# Reshaping a nanobody against an AraC/XylS-type domain

The target is an HTH AraC/XylS-type domain-containing protein from *Enterovibrio coralii*, possibly just one domain of it: MLATALFISERSLQRRFKAVFGYTFKEALISARLENAKTLLAKGEKVSDVSIACGFNEPSYFSKSFKARFGYTPTQYREMTEKEEV

The starting binder is a 120-residue nanobody: EVQLAESGGGLVEPGGSLRLSCAASGRTSSINRMGWGRQAPGKQRELVATITRRGRPNYVDSVKGRFTISRDNAKNTVYLQMNSLKPEDTAVYYCNADFKEPFGFTKGSWGQGTQVTVSS

Predicted starting complex, target first:
Amino acid sequence: MLATALFISERSLQRRFKAVFGYTFKEALISARLENAKTLLAKGEKVSDVSIACGFNEPSYFSKSFKARFGYTPTQYREMTEKEEV
Amino acid sequence: EVQLAESGGGLVEPGGSLRLSCAASGRTSSINRMGWGRQAPGKQRELVATITRRGRPNYVDSVKGRFTISRDNAKNTVYLQMNSLKPEDTAVYYCNADFKEPFGFTKGSWGQGTQVTVSS
Repeated sequence: MLATALFISERSLQRRFKAVFGYTFKEALISARLENAKTLLAKGEKVSDVSIACGFNEPSYFSKSFKARFGYTPTQYREMTEKEEV
Repeated sequence: EVQLAESGGGLVEPGGSLRLSCAASGRTSSINRMGWGRQAPGKQRELVATITRRGRPNYVDSVKGRFTISRDNAKNTVYLQMNSLKPEDTAVYYCNADFKEPFGFTKGSWGQGTQVTVSS
């Protein structure tokens, strides 16, 4: 969407973004989603609900991305933080 | 960037104790949560204990009452006191920290690990 509005390719936009910020726009978006997920998990929300709420369409991708970013799984993080069950 | 260096691993008999230390260096003001994980042979690395910047600890059930995590923020160091050790505690123990990157996103990091072996 943004790349189309500026008449440049998505690939070119991400390359330019990375040159300025040291990471791509996709990486920034995923990182922001994972930050939000960490907050929801700390409140005790279910991993599956957190994945959907944070915009991940594939639960396995959410878990893999979360682990790659933080070094532990969403389940491990939820278990090691404050637990409030709904 | 944050670097983590573990020490204090070793060989101990069942029922014994060990104290692990992990010194953080680099951009240590960016560190929030610290912790310990472990990886036994043939298993996935898993969190064992964590501690917040304010000092609130959390543990997995299998070590609760036997392990104590603490941290010294002035030294940027986290400790794991392991008492009443069992053969099932045999693993490589890894220090963990969450830190903020320059653009505000949180990232996790693991140290290189220290071997703990509990056998008779």

Residues are numbered sequentially along each chain, not by an antibody scheme. The structures are computed rather than measured, so read every effect on binding as a prediction.

The site is mostly helical. The target offers nonpolar surface around Phe21 and Tyr23, and again around Phe70, Tyr72, Tyr77 and Met80, with charges at Glu35, Lys38, Arg69, Glu79 and Glu84. The nanobody meets it with its three binding loops, CDR1 to CDR3, and part of its framework.

## Mutant 1

Glutamate in place of Asp98, with serine in place of Thr106, has a neutral predicted influence on binding. Both sit in CDR3. Either acid at 98 forms a salt bridge with the target's Lys38 and a hydrogen bond with its Tyr72. Ser106, lacking threonine's methyl group, trades packing against target Phe70 for a hydrogen bond to Lys38, perhaps an even exchange. The starting design stays.

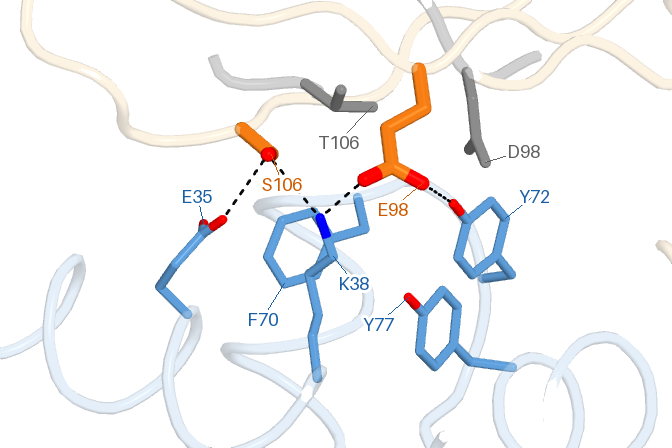
Glutamate in place of Asp98 and serine in place of Thr106, with old side chains gray, new ones orange, and target residues, including Lys38, Phe70 and Tyr72, blue. Throughout, dashed lines are the polar contacts of just the one model drawn; the text follows the consensus of the predictions, so the two can differ.

## Mutant 2

If you put tyrosine in place of Glu101 and leucine in place of Phe103, predicted binding goes down. In CDR3, Glu101 pairs with the target's Arg69, while Phe103 rests against its Phe21 and Tyr23. The mutant has no reliable modeled pose, so blaming the lost charge or the lost ring is only an inference.

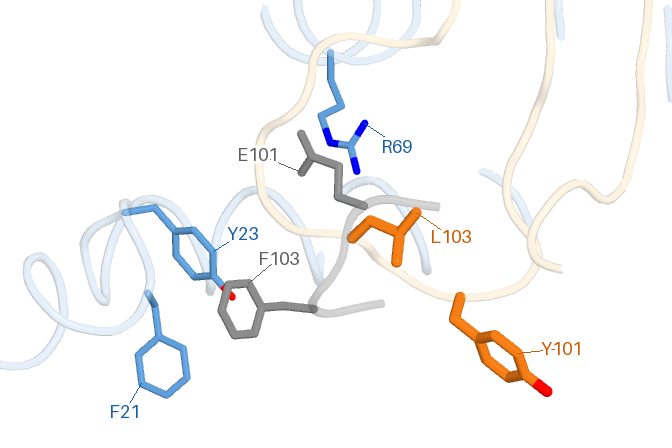
Tyrosine in place of Glu101 and leucine in place of Phe103, with target Phe21, Tyr23 and Arg69.

## Mutant 3

With arginine in place of Pro102 and serine in place of Thr106, predicted binding is stronger than in the best design so far. Neither residue at 102 holds a steady contact. Ser106 keeps the hydrogen bonds to target Glu35 and Arg69 but leaves Phe70. These contacts don't explain the gain, though removing proline may let CDR3 settle differently. Both changes carry forward.

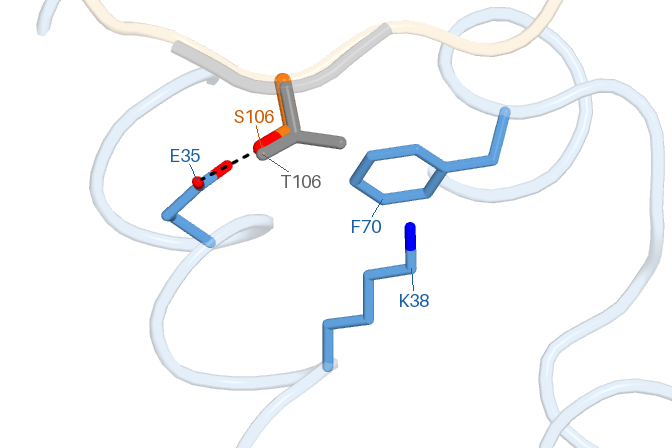
Serine in place of Thr106, with target Glu35, Lys38 and Phe70.

## Mutant 4

If serine goes in place of Thr52, tyrosine in place of Phe105 and asparagine in place of Lys107, the nanobody is expected to bind far worse. Thr52 and Lys107 only graze the target, whereas Phe105 nestles among its Tyr23, Ala28, Ser31 and Ala32. An added hydroxyl may fit poorly there, but the mutant cannot be placed confidently enough to tell.

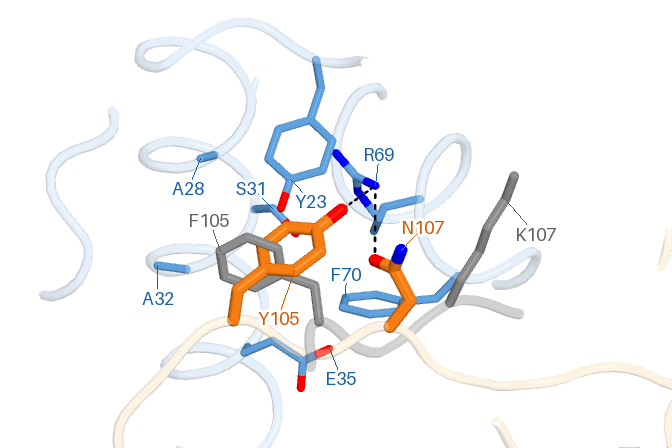
Tyrosine in place of Phe105 and asparagine in place of Lys107, with target Tyr23, Ala28, Ala32 and Arg69.

## Mutant 5

Were the binder to take on isoleucine in place of Arg33 and tyrosine in place of Asn58, the predicted result would be improved binding. In CDR1, Ile33 packs against target Tyr77, which arginine only brushes. In CDR2, Tyr58 gives up asparagine's hydrogen bond to the target's Met80 backbone, but lies across Gln76, Glu79 and Met80 and hydrogen-bonds to Glu79. Broader packing on this helix plausibly outweighs the polar contacts lost from the binder's framework. Both changes are kept.

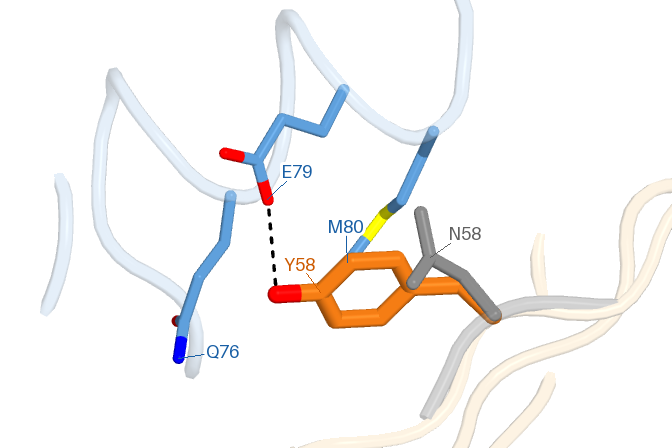
Tyrosine in place of Asn58, with target Gln76, Glu79 and Met80 and the old binder laid onto the new pose.

## Mutant 6

The mutant with phenylalanine in place of Ser29, glutamate in place of Asp98 and arginine in place of Lys107 looks, as modeled, like a better binder than the best design so far. The longer Glu98 keeps the salt bridge to target Lys38 and also reaches Phe70 and Tyr72. Arg107 leans on target Arg69 more fully than lysine does, although the binder's Glu101 loses its bridge to that residue. Phe29 makes no lasting contact. Glu98 also appears in the neutral mutant 1, so any benefit may depend on context. All three changes carry forward.

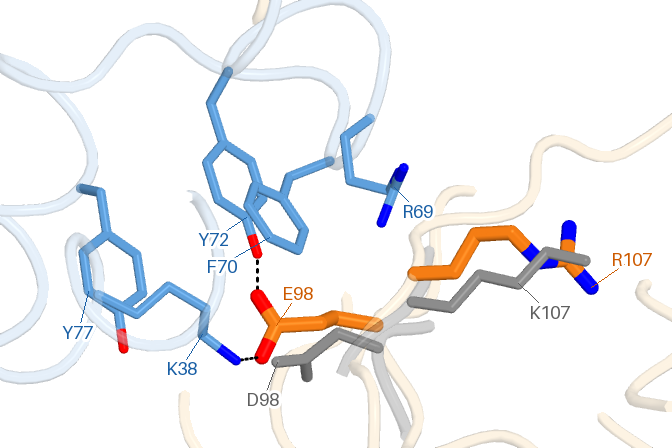
Glutamate in place of Asp98 and arginine in place of Lys107, with target Lys38, Arg69, Phe70 and Tyr72.

## Mutant 7

Arginine in place of Ile33, with threonine in place of Ser106, is predicted to disfavor binding. Both restore starting residues. Arg33 leaves target Tyr77 for Tyr72, Met80 and a salt bridge to Glu84, while Thr106 lacks the hydrogen bond and packing that serine now makes with target Lys38. The binder's Glu101 regains its bridge too, so extra salt bridges alone apparently aren't enough. Neither change is kept.

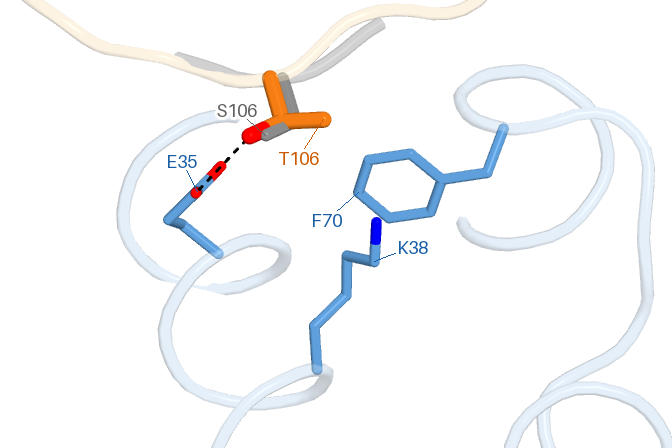
Threonine in place of Ser106, with target Glu35, Lys38 and Phe70.

## Mutant 8

If you put asparagine in place of Arg56 and arginine in place of Ser106, computed binding drops. Arg56, in CDR2, hydrogen-bonds to the target backbone at Glu79, Met80 and Glu82 and pairs with Glu84, a natural role for a positive charge at a helix's C-terminal end. Asparagine instead bonds to the backbone of target Lys83 and Val86. Arg106, probably too large for serine's niche by target Glu35, Lys38 and Phe70, reaches to Ala42 and Glu84.

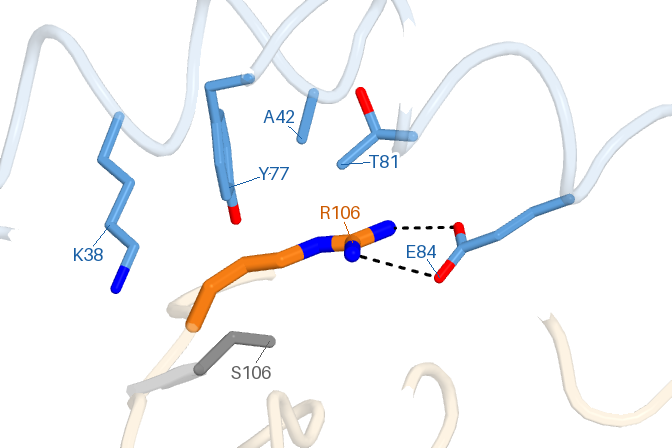
Arginine in place of Ser106, with target Lys38, Ala42 and Glu84 and the old binder laid onto the new pose.

## Mutant 9

With phenylalanine in place of Asn96, arginine in place of Lys100 and arginine in place of Ser106, modeled binding is far weaker than in the best design so far. Phe96 swaps a hydrogen bond to the target's Phe70 backbone for packing against Tyr72 and Met80. Arg100 loses lysine's salt bridge to target Glu35, and Arg106 also abandons Glu35, lying against Lys38 and Ala42. The binder shifts, perhaps to accommodate the bulkier CDR3.

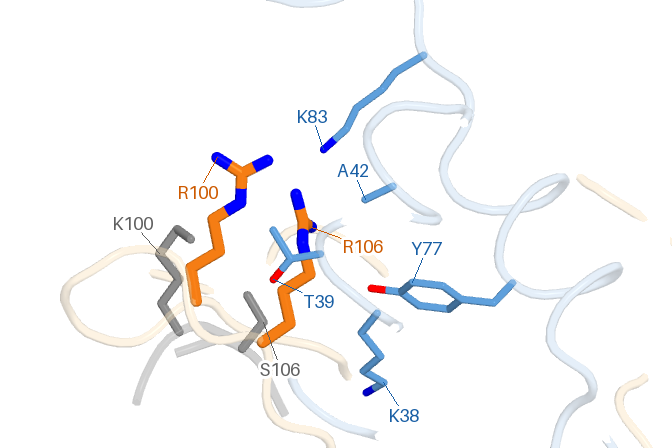
Arginine in place of both Lys100 and Ser106, with target Lys38, Thr39 and Ala42 and the old binder laid onto the new pose.

## Mutant 10

If aspartate goes in place of Arg102, methionine in place of Ser106 and lysine in place of Arg107, the nanobody is predicted to bind much worse. Position 102 loses only a faint contact. Methionine's side chain cannot replace serine's hydrogen bonds to target Glu35 and Lys38, and sits against Ala42. The pose moves, with Lys107 pairing with target Glu35 instead of resting on Arg69. Bulk at 106 is again a suspect, though never tested alone.

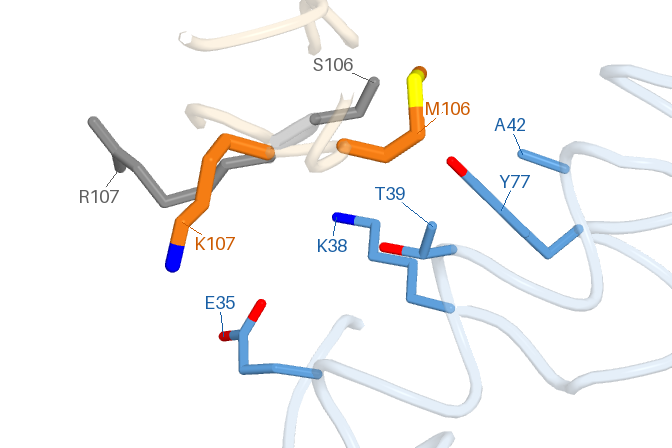
Methionine in place of Ser106 and lysine in place of Arg107, with target Glu35, Lys38 and Ala42 and the old binder laid onto the new pose.

## Mutant 11

Were the binder to take on asparagine in place of Ile33, leucine in place of Thr52 and aspartate in place of Glu98, the expected result would be weaker binding. Asn33 touches target Met80 instead of Tyr77, and Leu52 picks up target Thr81. The shorter Asp98 keeps its polar partners but misses target Phe70, while the binder's Ser106 lets go of target Lys38. Leucine's new packing seems too little to cover these losses.

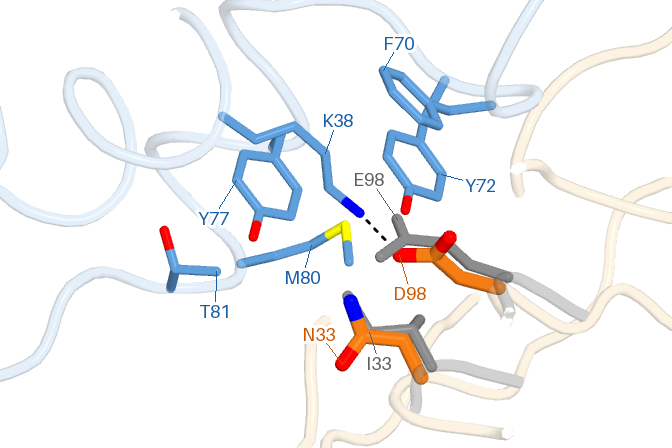
Asparagine in place of Ile33 and aspartate in place of Glu98, with target Lys38, Phe70, Tyr77 and Met80.

## Mutant 12

The mutant with leucine in place of Tyr58 and glutamine in place of Arg107 looks neither better nor worse in the predictions. Leucine still covers target Glu79 and Met80, suggesting that packing here matters more than tyrosine's hydrogen bond. Gln107 only skims target Arg69 and Phe70, but the binder's Ile33 spreads onto target Tyr72 and Met80, which may compensate. The best design so far stands.

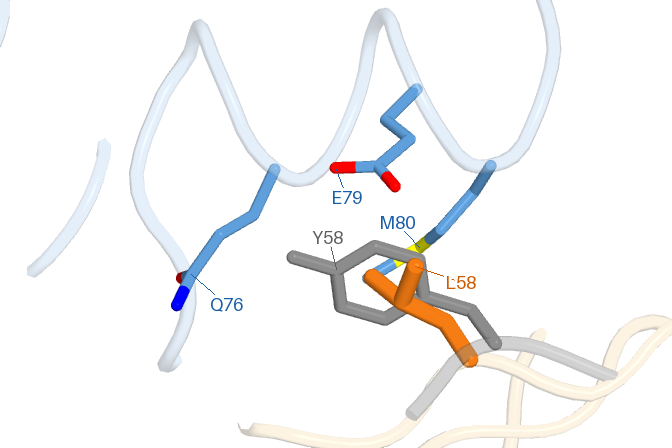
Leucine in place of Tyr58, with target Gln76, Glu79 and Met80.

## Mutant 13

Asparagine in place of Gly104, with aspartate in place of Gly108, strongly disfavors predicted binding. Position 104 hardly meets target Glu35 either way. Gly108 makes a backbone-to-backbone hydrogen bond with target Arg69, which Asp108 gives up to engage Lys38 and Tyr72, the usual partners of the binder's Glu98. The two acids may compete, or CDR3 may need a backbone shape that glycine adopts most easily.

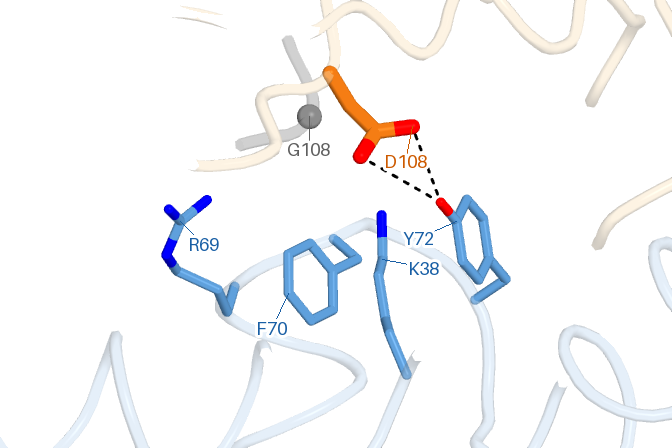
Aspartate in place of Gly108, with target Lys38, Arg69, Phe70 and Tyr72.

## Mutant 14

If you put alanine in place of Tyr58, tyrosine in place of Arg102 and aspartate in place of Phe103, predicted binding falls sharply. Ala58 reaches only target Met80, and Tyr102 finds no stable partner. Asp103 hydrogen-bonds to target Tyr23 but no longer packs against it or Phe21. Stripping nonpolar contact from two separate patches is the likely cost.

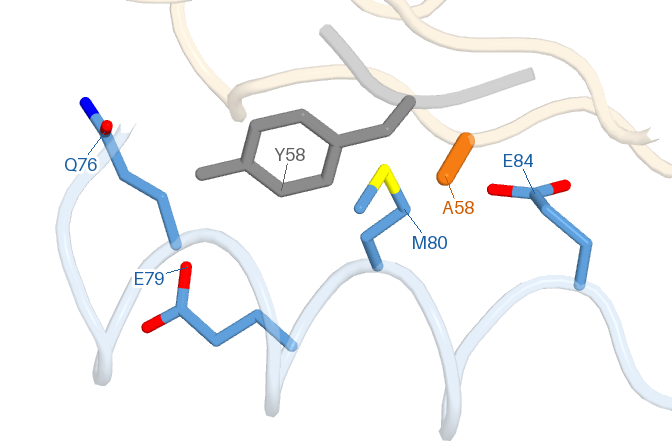
Alanine in place of Tyr58, with target Gln76, Glu79 and Met80.

## Mutant 15

With tyrosine in place of both Thr50 and Glu98, computed binding is far weaker than in the best design so far. Thr50, in CDR2, sits against target Met80, and Glu98 supplies the negative charge for target Lys38. Two large rings could crowd the interface while removing that salt bridge, but no dependable pose emerges to show it.

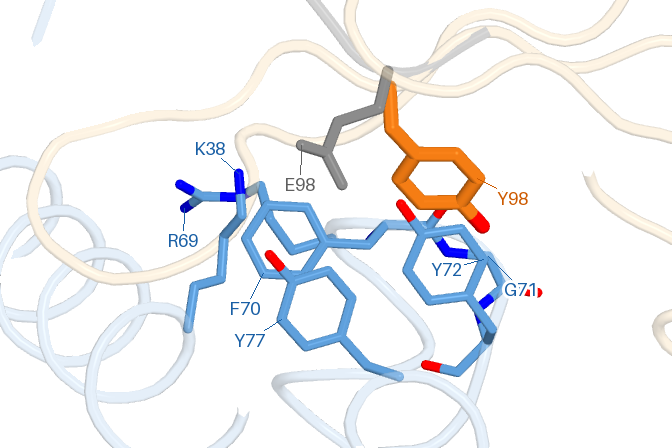
Tyrosine in place of Glu98, with target Lys38, Phe70 and Tyr72 and the mutant laid onto the earlier pose.

## Mutant 16

If valine goes in place of Ile33, lysine in place of Gly104 and proline in place of Gly108, the nanobody is expected to bind far worse. Its placement is uncertain, leaving chemistry as the guide. Valine has less reach toward target Tyr77, and lysine adds bulk near target Glu35. Proline stiffens the backbone and lacks an amide hydrogen, which could disrupt the bond Gly108 makes with target Arg69.

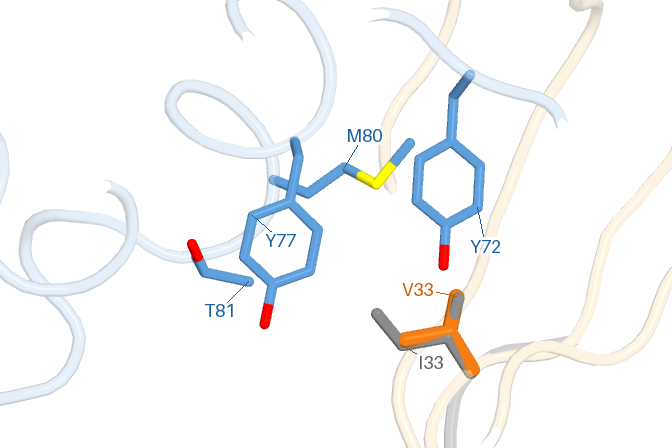
Valine in place of Ile33, with target Tyr72, Tyr77 and Met80 and the mutant laid onto the earlier pose.

## Mutant 17

Were the binder to take on aspartate in place of Arg56 and asparagine in place of Lys100, the predicted result would be a large loss of binding. The original residues form salt bridges with target Glu84 and Glu35, respectively. Asparagine removes one positive charge, and aspartate reverses the other beside an acidic stretch of the target. Repulsion is plausible, though there is no trustworthy pose to check.

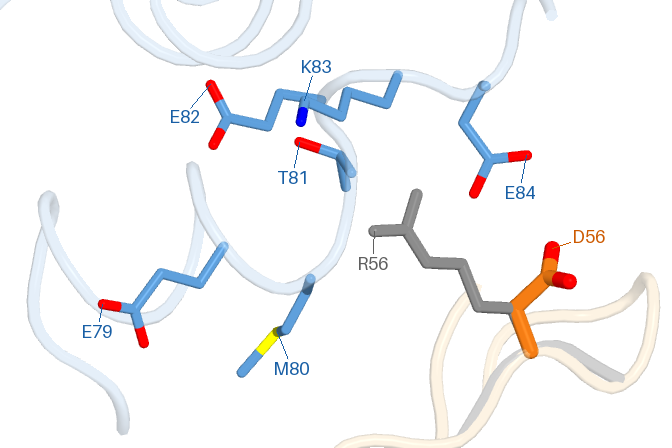
Aspartate in place of Arg56, with target Glu79, Met80, Glu82 and Glu84 and the mutant laid onto the earlier pose.

## What this target wants

The best design overall is mutant 6: EVQLAESGGGLVEPGGSLRLSCAASGRTFSINIMGWGRQAPGKQRELVATITRRGRPYYVDSVKGRFTISRDNAKNTVYLQMNSLKPEDTAVYYCNAEFKERFGFSRGSWGQGTQVTVSS

It differs from the start by carrying Phe29, Ile33, Tyr58, Glu98, Arg102, Ser106 and Arg107. It is predicted to bind far better, with moderate confidence in the modeled interface.

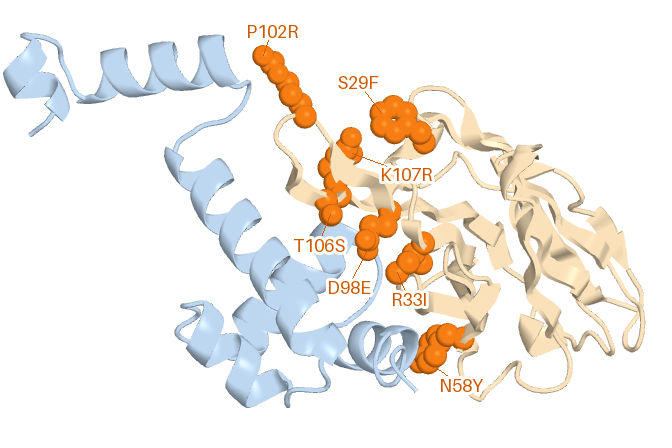
The final complex, with the target pale blue, the binder pale orange and side chains that differ from the start as orange spheres.

Every mutant combines changes, so preferences at single positions remain inferences. The predictions favor nonpolar packing in two regions. The binder's Phe103 and Phe105 cover the target's Phe21, Tyr23 and neighboring helix. Its Ile33, Thr50 and a sizeable residue at 58, tyrosine or perhaps leucine, cover the target helix bearing Tyr77 and Met80.

They also favor matched charges: glutamate at binder position 98 for target Lys38, lysine at 100 for target Glu35, and arginine at 56 for target Glu84 and the nearby backbone. Where CDR3 runs closest to the target, they favor small residues, with serine at 106 and glycine at 108 making hydrogen bonds.

The changes to avoid, on these predictions, are bulk at binder position 106, replacing the glycines at 104 and 108 together, large rings at 50 and 98, and giving up the matched charges or the nonpolar packing, even when a new salt bridge appears elsewhere.